Designing a helical minibinder for a DUF5655 domain

The site on this DUF5655 domain-containing protein from Micrococcales poses a mixed chemical problem. Its exposed strands carry tyrosines and valines among many arginines and lysines, so a binder must cover nonpolar surface while accommodating long, flexible, positively charged side chains.

Target sequence: MSDDVEPWTVERHLAAASAPSAALYERLDAVLRSFGPVRVSVSKTAVTFKGTRRGFAGARPKGDGLVGYLDLMRRLPEDPRIRSAVPYQRNLVVHQFRLLEDADLDDQFVAWLREGYDVGCGAHLQA

Starting binder, 64 residues: NELMDEIIDFILEKIKSKKEALEFLAFLAEKLAQIPESEESNDFFQHAAFALMEKFEELEEAQQ

The two are predicted to dock like this:
Amino acid sequence: MSDDVEPWTVERHLAAASAPSAALYERLDAVLRSFGPVRVSVSKTAVTFKGTRRGFAGARPKGDGLVGYLDLMRRLPEDPRIRSAVPYQRNLVVHQFRLLEDADLDDQFVAWLREGYDVGCGAHLQA
Amino acid sequence: NELMDEIIDFILEKIKSKKEALEFLAFLAEKLAQIPESEESNDFFQHAAFALMEKFEELEEAQQ
Repeated sequence: MSDDVEPWTVERHLAAASAPSAALYERLDAVLRSFGPVRVSVSKTAVTFKGTRRGFAGARPKGDGLVGYLDLMRRLPEDPRIRSAVPYQRNLVVHQFRLLEDADLDDQFVAWLREGYDVGCGAHLQA
Repeated sequence: NELMDEIIDFILEKIKSKKEALEFLAFLAEKLAQIPESEESNDFFQHAAFALMEKFEELEEAQQ
């Protein structure tokens, strides 16, 4: 079991995480699943959250918080939780985010996650 | 996925600055827009973008 290839899983990411980070991950996961069906894909890089059509967000524990990404059909306004925004494909912008504490996952961030879930279900294809 | 991780590690080795990362991502985004969207290509782009931006964000943080 100490071989060179060991699959990454949600459990593996969370085992290396601090308790606050793991709790914040579980909150994020619960919020996303409240929007509808969510599939996950796990890599060394992150846990990717998928809607009915495609991935729209990802997260990984870091310190006591989370880092991750979120696909939206627009560039978000300046916010300390949003570290960068890179346009790609027809109408998508992938945002890199960082949540430092539980309070950063607030109603505004939840609304952004909901917009991302809509992309995960193909909203960008109707533009 | 182990293959995606290996490819991303190779890209991280070759890209030496945030400017090069952004140029690569713009190029990759342009090329992916020329083919039908798939979960695999979306996953690859999302992970590559995250890994590249995280790498250079961490380097900037260390310099502060």

Nothing here is measured in a laboratory: the structures are predicted, and every effect is judged from the computed interface.

The binder has three helices. Helix 3 lies across the target's strands, helix 2 meets target V86 and Y88, and helix 1 reaches target K44. Each mutant is built on and compared with the reference, meaning the best design so far. Mutations always refer to the binder.

1. D5A with F50L is disfavored by the calculation. In helix 3, F50 lies against target T45, R60, V67, G68, Y69 and Q96, whereas leucine reaches only V67 and G68. In helix 1, alanine gives up the contact of D5 with target K44. The lost aromatic coverage is the likelier cause, although the pair cannot be separated. The starting design remains the reference.

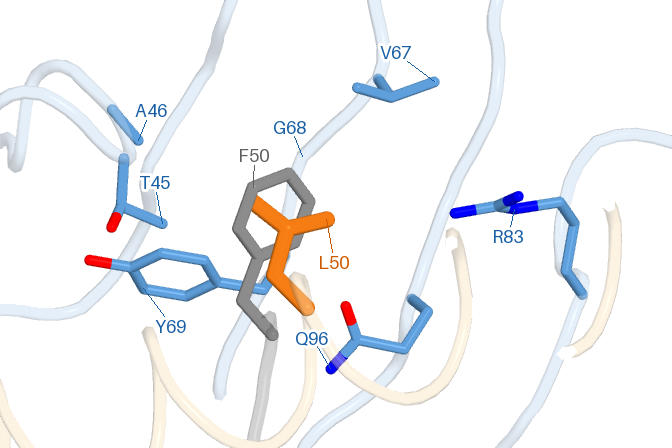
F50L, with the old side chain gray, the new one orange, and target residues including T45, V67, G68, Y69 and Q96 blue. Each close-up shows one of several predicted models, with close polar atoms joined by dashes; the discussion ignores those that don't recur across predictions.

2. E54K reduces predicted binding. This helix 3 glutamate forms salt bridges with target K62 and R83. Lysine loses both and brings its positive charge close to target R60, while binder E58 and E61 each lose a bridge as well. Repulsion within this basic cluster is the natural inference, and E54 stays.

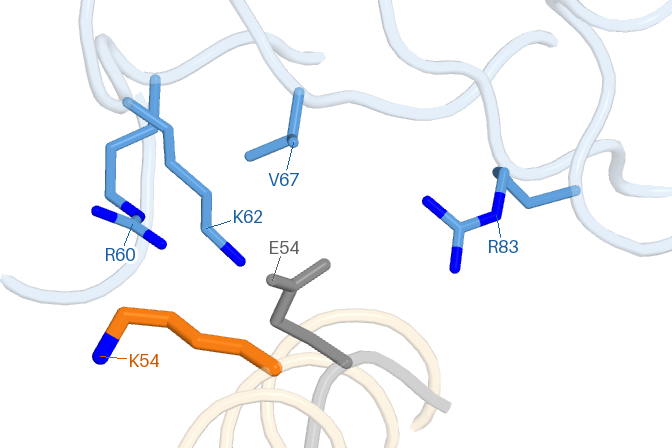
E54K with target R60, K62, V67 and R83.

3. N1I with D5L leaves predicted binding essentially unchanged. The terminal asparagine only grazes target V42 and S43, and isoleucine finds no regular partner. Leucine at position 5 keeps contact with target K44 and adds S43. The charge of D5 thus seems dispensable, which strengthens the suspicion against F50L in mutant 1. Neither mutation is kept.

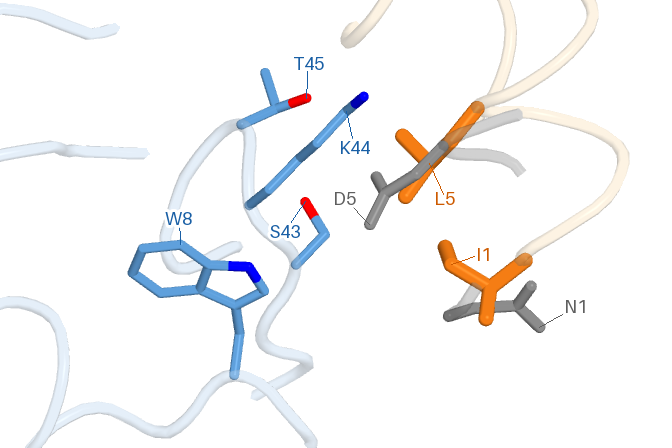
N1I and D5L with target W8, S43, K44 and T45.

4. For L25Q with E57Q, the calculation shows no clear preference. Glutamine at position 25, in helix 2, abandons the leucine's contact with target V86. At position 57, in helix 3, it stays against target R83 and adds a hydrogen bond to it. Either both changes matter little or they offset each other, and the reference stands.

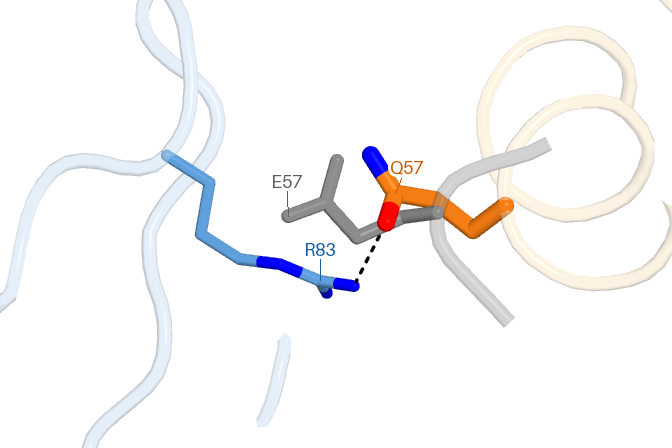
E57Q beside target R83.

5. Q46S is predicted to stabilize the complex. In the middle of helix 3, glutamine rests against target Y69 and hydrogen bonds to target D71 and the G55 backbone. Serine gives up the G55 bond but keeps the other two interactions. Further along, binder E57 gains a hydrogen bond to target S84, and E61 a salt bridge to R83. Perhaps the shorter side chain lets the helix settle better while still satisfying D71. This mutant becomes the reference.

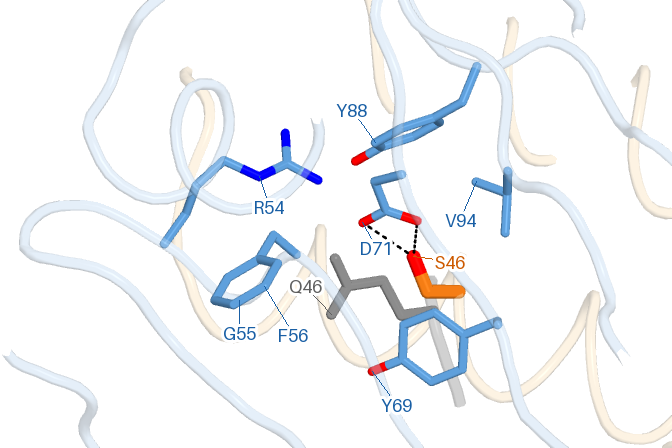
Q46S with target G55, Y69, D71 and Y88.

6. With A49I and M53N, both in helix 3, predicted binding is reduced. Isoleucine makes fuller contact with target V94 than alanine does, and asparagine still meets target Q96 as methionine did. However, binder L25 loses target V86 and D5 loses S43. A branched side chain may crowd the interface, or a short polar one may replace methionine poorly. The contacts do not decide between these, and both mutations are dropped.

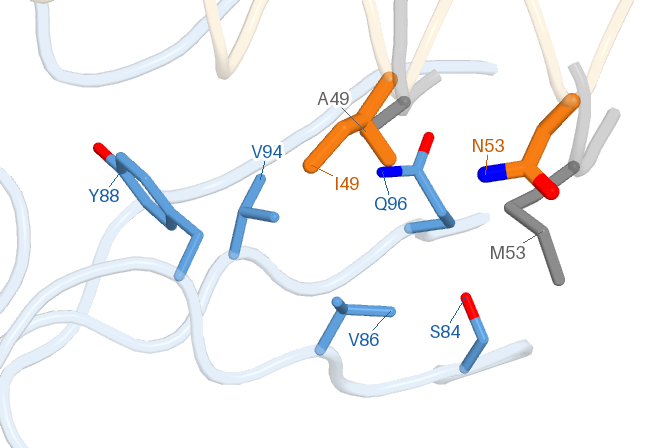
A49I and M53N with target S84, V86, V94 and Q96.

7. N42Q makes no appreciable difference to predicted binding. Early in helix 3, asparagine sits against target R54 and Y88 and hydrogen bonds to Y88 and Q89. Glutamine keeps both neighbors but bonds to R54 instead. The position apparently accepts either arrangement, and N42 is retained.

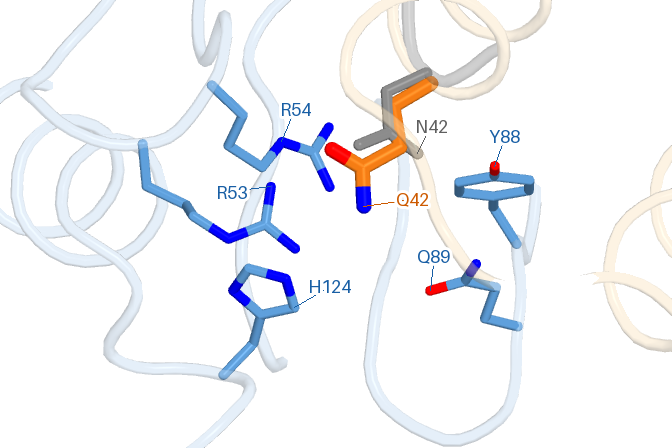
N42Q with target R54, Y88 and Q89.

8. E2D is neutral in the calculation. Neither acid makes a persistent contact with the target from the start of helix 1, so shortening the side chain has little to disturb. The reference is unchanged.

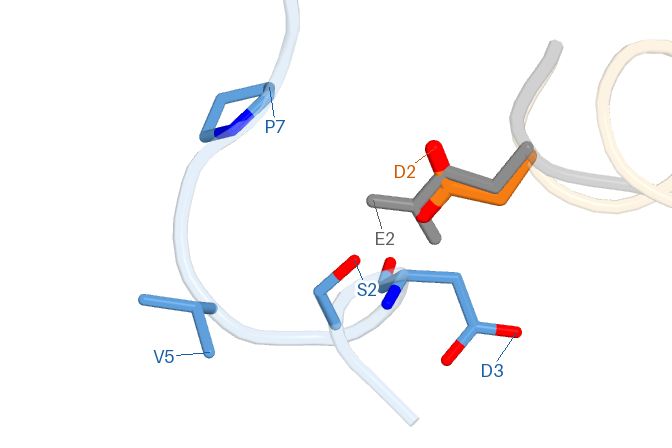
E2D with target S2, D3, V5 and P7.

9. L32A is strongly disfavored by the calculation. Both leucine and alanine touch target Y88 from helix 2, but in the mutant binder N42 loses its contact and hydrogen bond with that tyrosine, and binder E39 loses contact with target R54. The leucine's bulk probably supports the neighboring start of helix 3 as well as covering Y88, so its value would extend beyond its own contact. L32 stays.

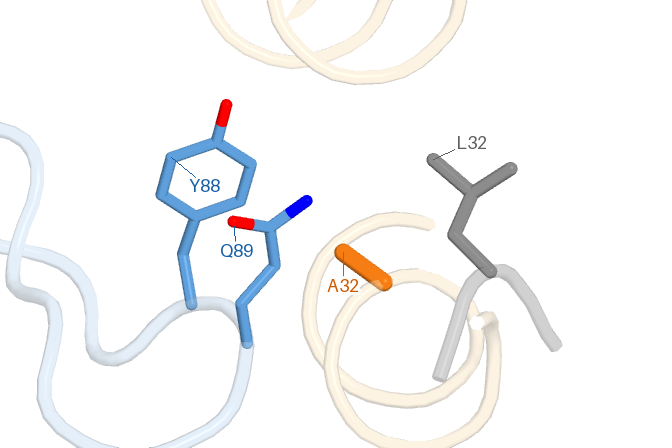
L32A beside target Y88 and Q89.

10. Predicted binding is unchanged by E37P. In the loop before helix 3, glutamate forms a salt bridge with target R54 and a hydrogen bond with H124. Proline loses both and merely brushes target Q89. These interactions seem to contribute little, as is common for polar pairs that compete with water. The mutation is not adopted.

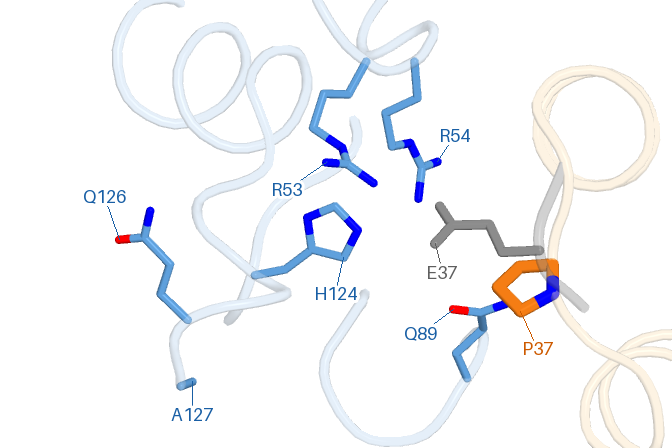
E37P with target R54, Q89 and H124.

11. E37W with N42W is predicted to destabilize the complex. W37 leans on target R54 without the former polar bonds. W42 trades the bonds to target Y88 and Q89 for one to the G55 backbone, and contacts D71, Y88 and L92. Meanwhile, binder E39 loses its bridge to target R39, and F50 loses Q96. Since mutant 10 tolerates removing E37, the added bulk seems the likelier problem, though either ring could be responsible. Both are discarded.

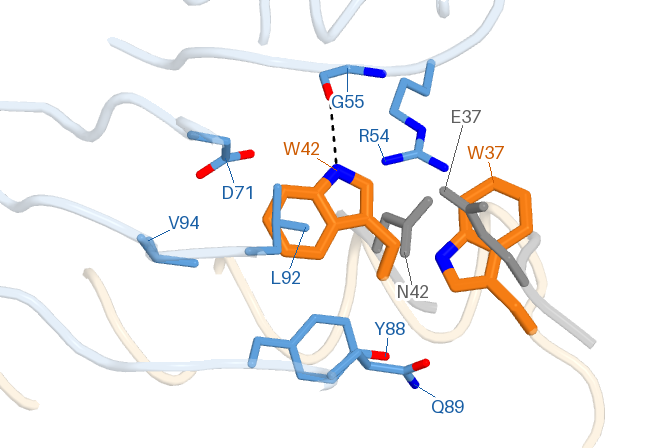
E37W and N42W with target R54, G55, D71, Y88 and L92.

12. A33G with E57D improves predicted binding. Position 33, in helix 2, has no lasting target contact with either residue. At position 57, glutamate lies along target R83 and hydrogen bonds to S84, whereas aspartate forms a salt bridge with R83. The shorter acid may place its charge better, but an indirect effect of glycine cannot be excluded. Both enter the reference.

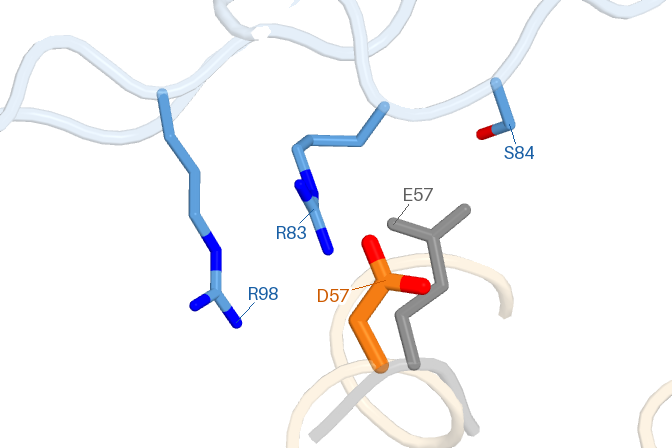
E57D with target R83, S84 and R98.

13. L25Y sharply reduces predicted binding. Locally it looks attractive, since tyrosine keeps the contact with target V86, adds V94 and hydrogen bonds to Q96. But the binder shifts on the target, and its D5 loses hold of target S43 and K44. Given that glutamine is tolerated here in mutant 4, the ring is probably too large to fit without moving the binder. L25 is retained.

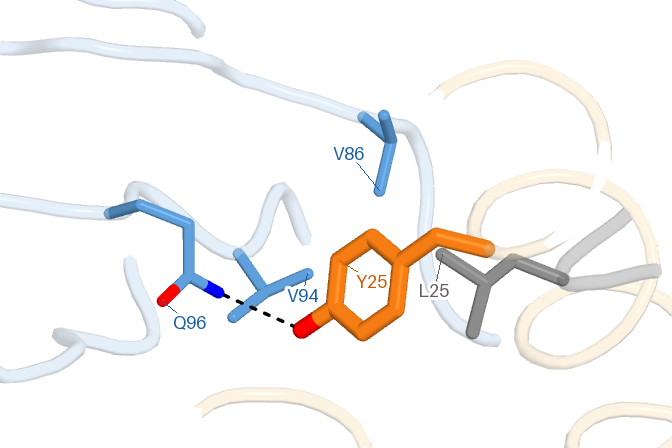
L25Y with target V86, V94 and Q96.

14. E39A with E61D is predicted to destabilize the complex severely. These residues lie at opposite ends of helix 3. Alanine loses the salt bridges from E39 to target R39 and K50, and only skims R53 and R54. D61 loses the bridges to target R83 and R98, presumably for lack of reach. New contacts from binder residues 32, 33 and 37 do not compensate. Both ends lose their charge pairing, so neither mutation can be blamed alone, and both glutamates stay.

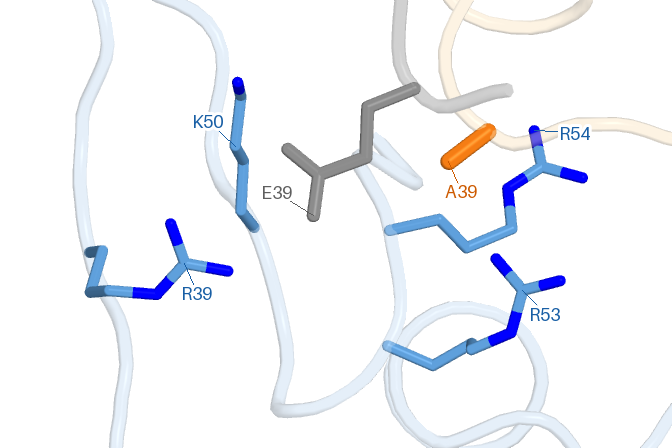
E39A with target R39, K50, R53 and R54.

15. The calculation heavily disfavors M53G with D57E. Methionine covers target S84 and Q96, while glycine hardly reaches Q96. The restored E57 still forms a salt bridge with target R83 and adds a hydrogen bond to Q96. Glycine is therefore the stronger suspect, since it removes packing and tends to weaken helices, although reversing E57D may contribute. The reference is kept.

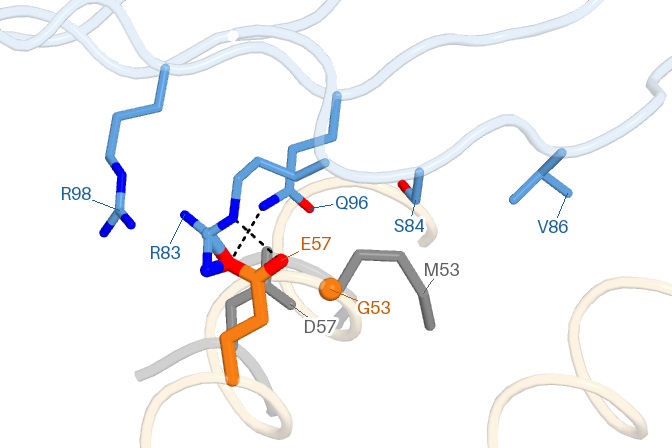
M53G and D57E with target R83, S84, V86 and Q96.

16. H47N with E58D, both in helix 3, is favored by the calculation. Asparagine keeps the histidine's hydrogen bonds to target S43 and T48, adds one to Y69, and still touches T45. D58 bridges target K62 and R83, where E58 reached only K62. The surrounding pairs rearrange: binder E54 gains a bridge to target R60, and D57 loses its bridge to R83. Either shorter side chain could account for the gain, and both are carried into the new reference.

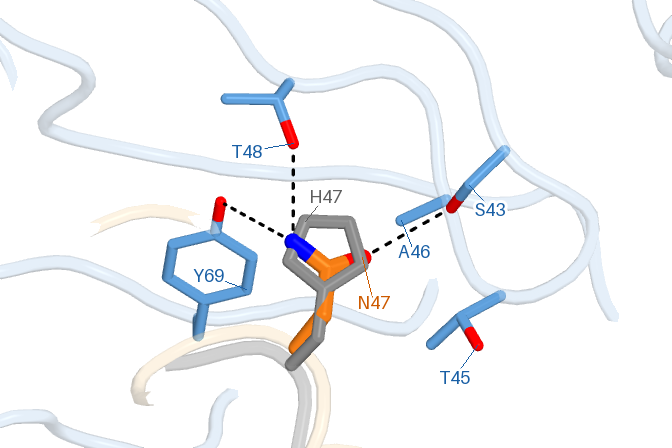
H47N with target S43, T45, T48 and Y69.

17. E37P with N42D leaves predicted binding about where it was. Proline again removes the loop's bonds to target R54 and H124. Aspartate at position 42 supplies its own salt bridge to R54 and keeps the hydrogen bond to target Y88, though not to Q89. This fits a tolerance for modest polar side chains at 42. Neither mutation is taken forward.

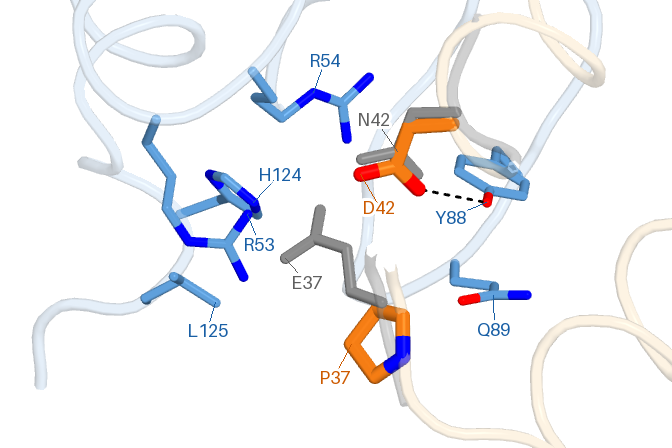
E37P and N42D with target R54, Y88, Q89 and H124.

18. M4L has no evident effect on predicted binding. Methionine and leucine both make only glancing contact with target S43 from helix 1, so the exchange appears peripheral to the interface. M4 remains.

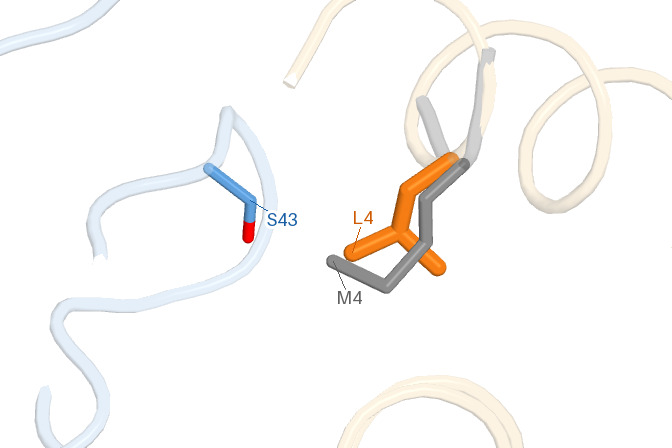
M4L beside target S43.

19. E2N with N47P is predicted to destabilize the complex. Position 2 loses only a faint contact with target V5. Proline at 47 touches target Y69 but loses the hydrogen bonds to S43, T48 and Y69 and the contact with T45. It also lacks the backbone NH that a helix needs. With position 2 looking indifferent in mutant 8, proline is the probable cause. Both mutations are dropped.

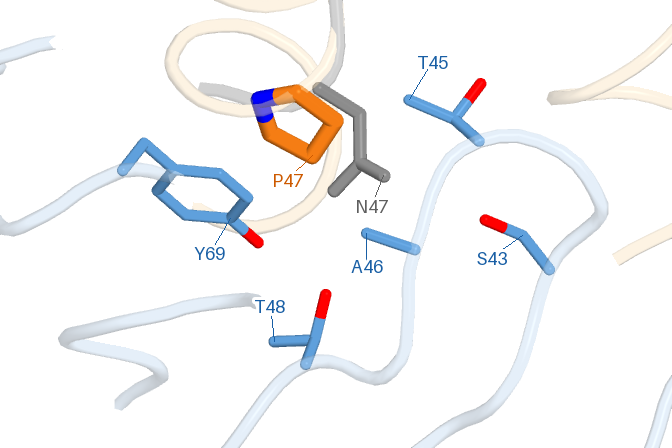
N47P with target S43, T45, T48 and Y69.

The best design is mutant 16, which carries A33G, Q46S, H47N, E57D and E58D. Its interface is confidently predicted, and the calculation favors it by a wide margin over the start.

Final binder: NELMDEIIDFILEKIKSKKEALEFLAFLAEKLGQIPESEESNDFFSNAAFALMEKFDDLEEAQQ

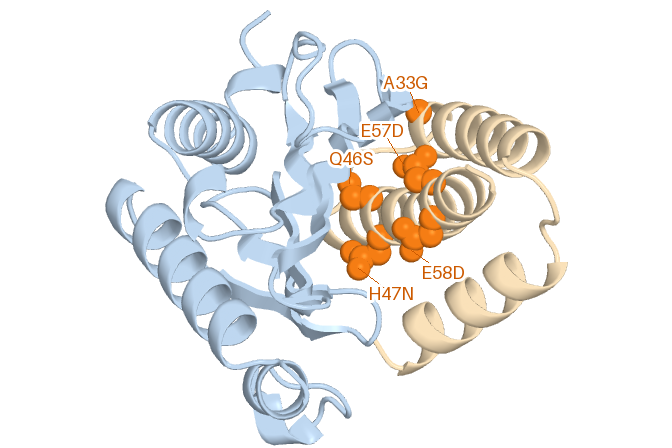
The final complex, with the target pale blue, the binder pale orange, and side chains that differ from the start as orange spheres.

For this target, the predictions favor a binder whose third helix carries most of the interface. At its center they favor aromatic F50 over target V67, G68 and Y69, with methionine at 53 beside target Q96. Compact hydrogen bonding residues suit the adjoining polar groups: S46 for target D71, and N47 for target S43, T48 and Y69. On helix 2, leucine at 32 is preferred against target Y88.

Acids are favored toward both ends of helix 3, with lengths matched to their partners. E39 serves target R39 and K50, E54 serves R60 and K62, and E61 reaches R83 and R98, while aspartates at 57 and 58 lie by R83. Apart from positions 32, 46 and 54, these preferences rest on paired mutations and are less certain. Positions 1, 2, 4, 5 and 37 tolerate some change, and 42 accepts asparagine, glutamine or aspartate.

The calculation argues against positive charge at 54, alanine at 32 and tyrosine at 25. It also disfavors mutants with tryptophans at 37 and 42, with proline or glycine in the middle of helix 3, or with the salt bridges at both its ends removed. Extra local contacts do not help predicted binding in the cases here where they disturb the fit elsewhere.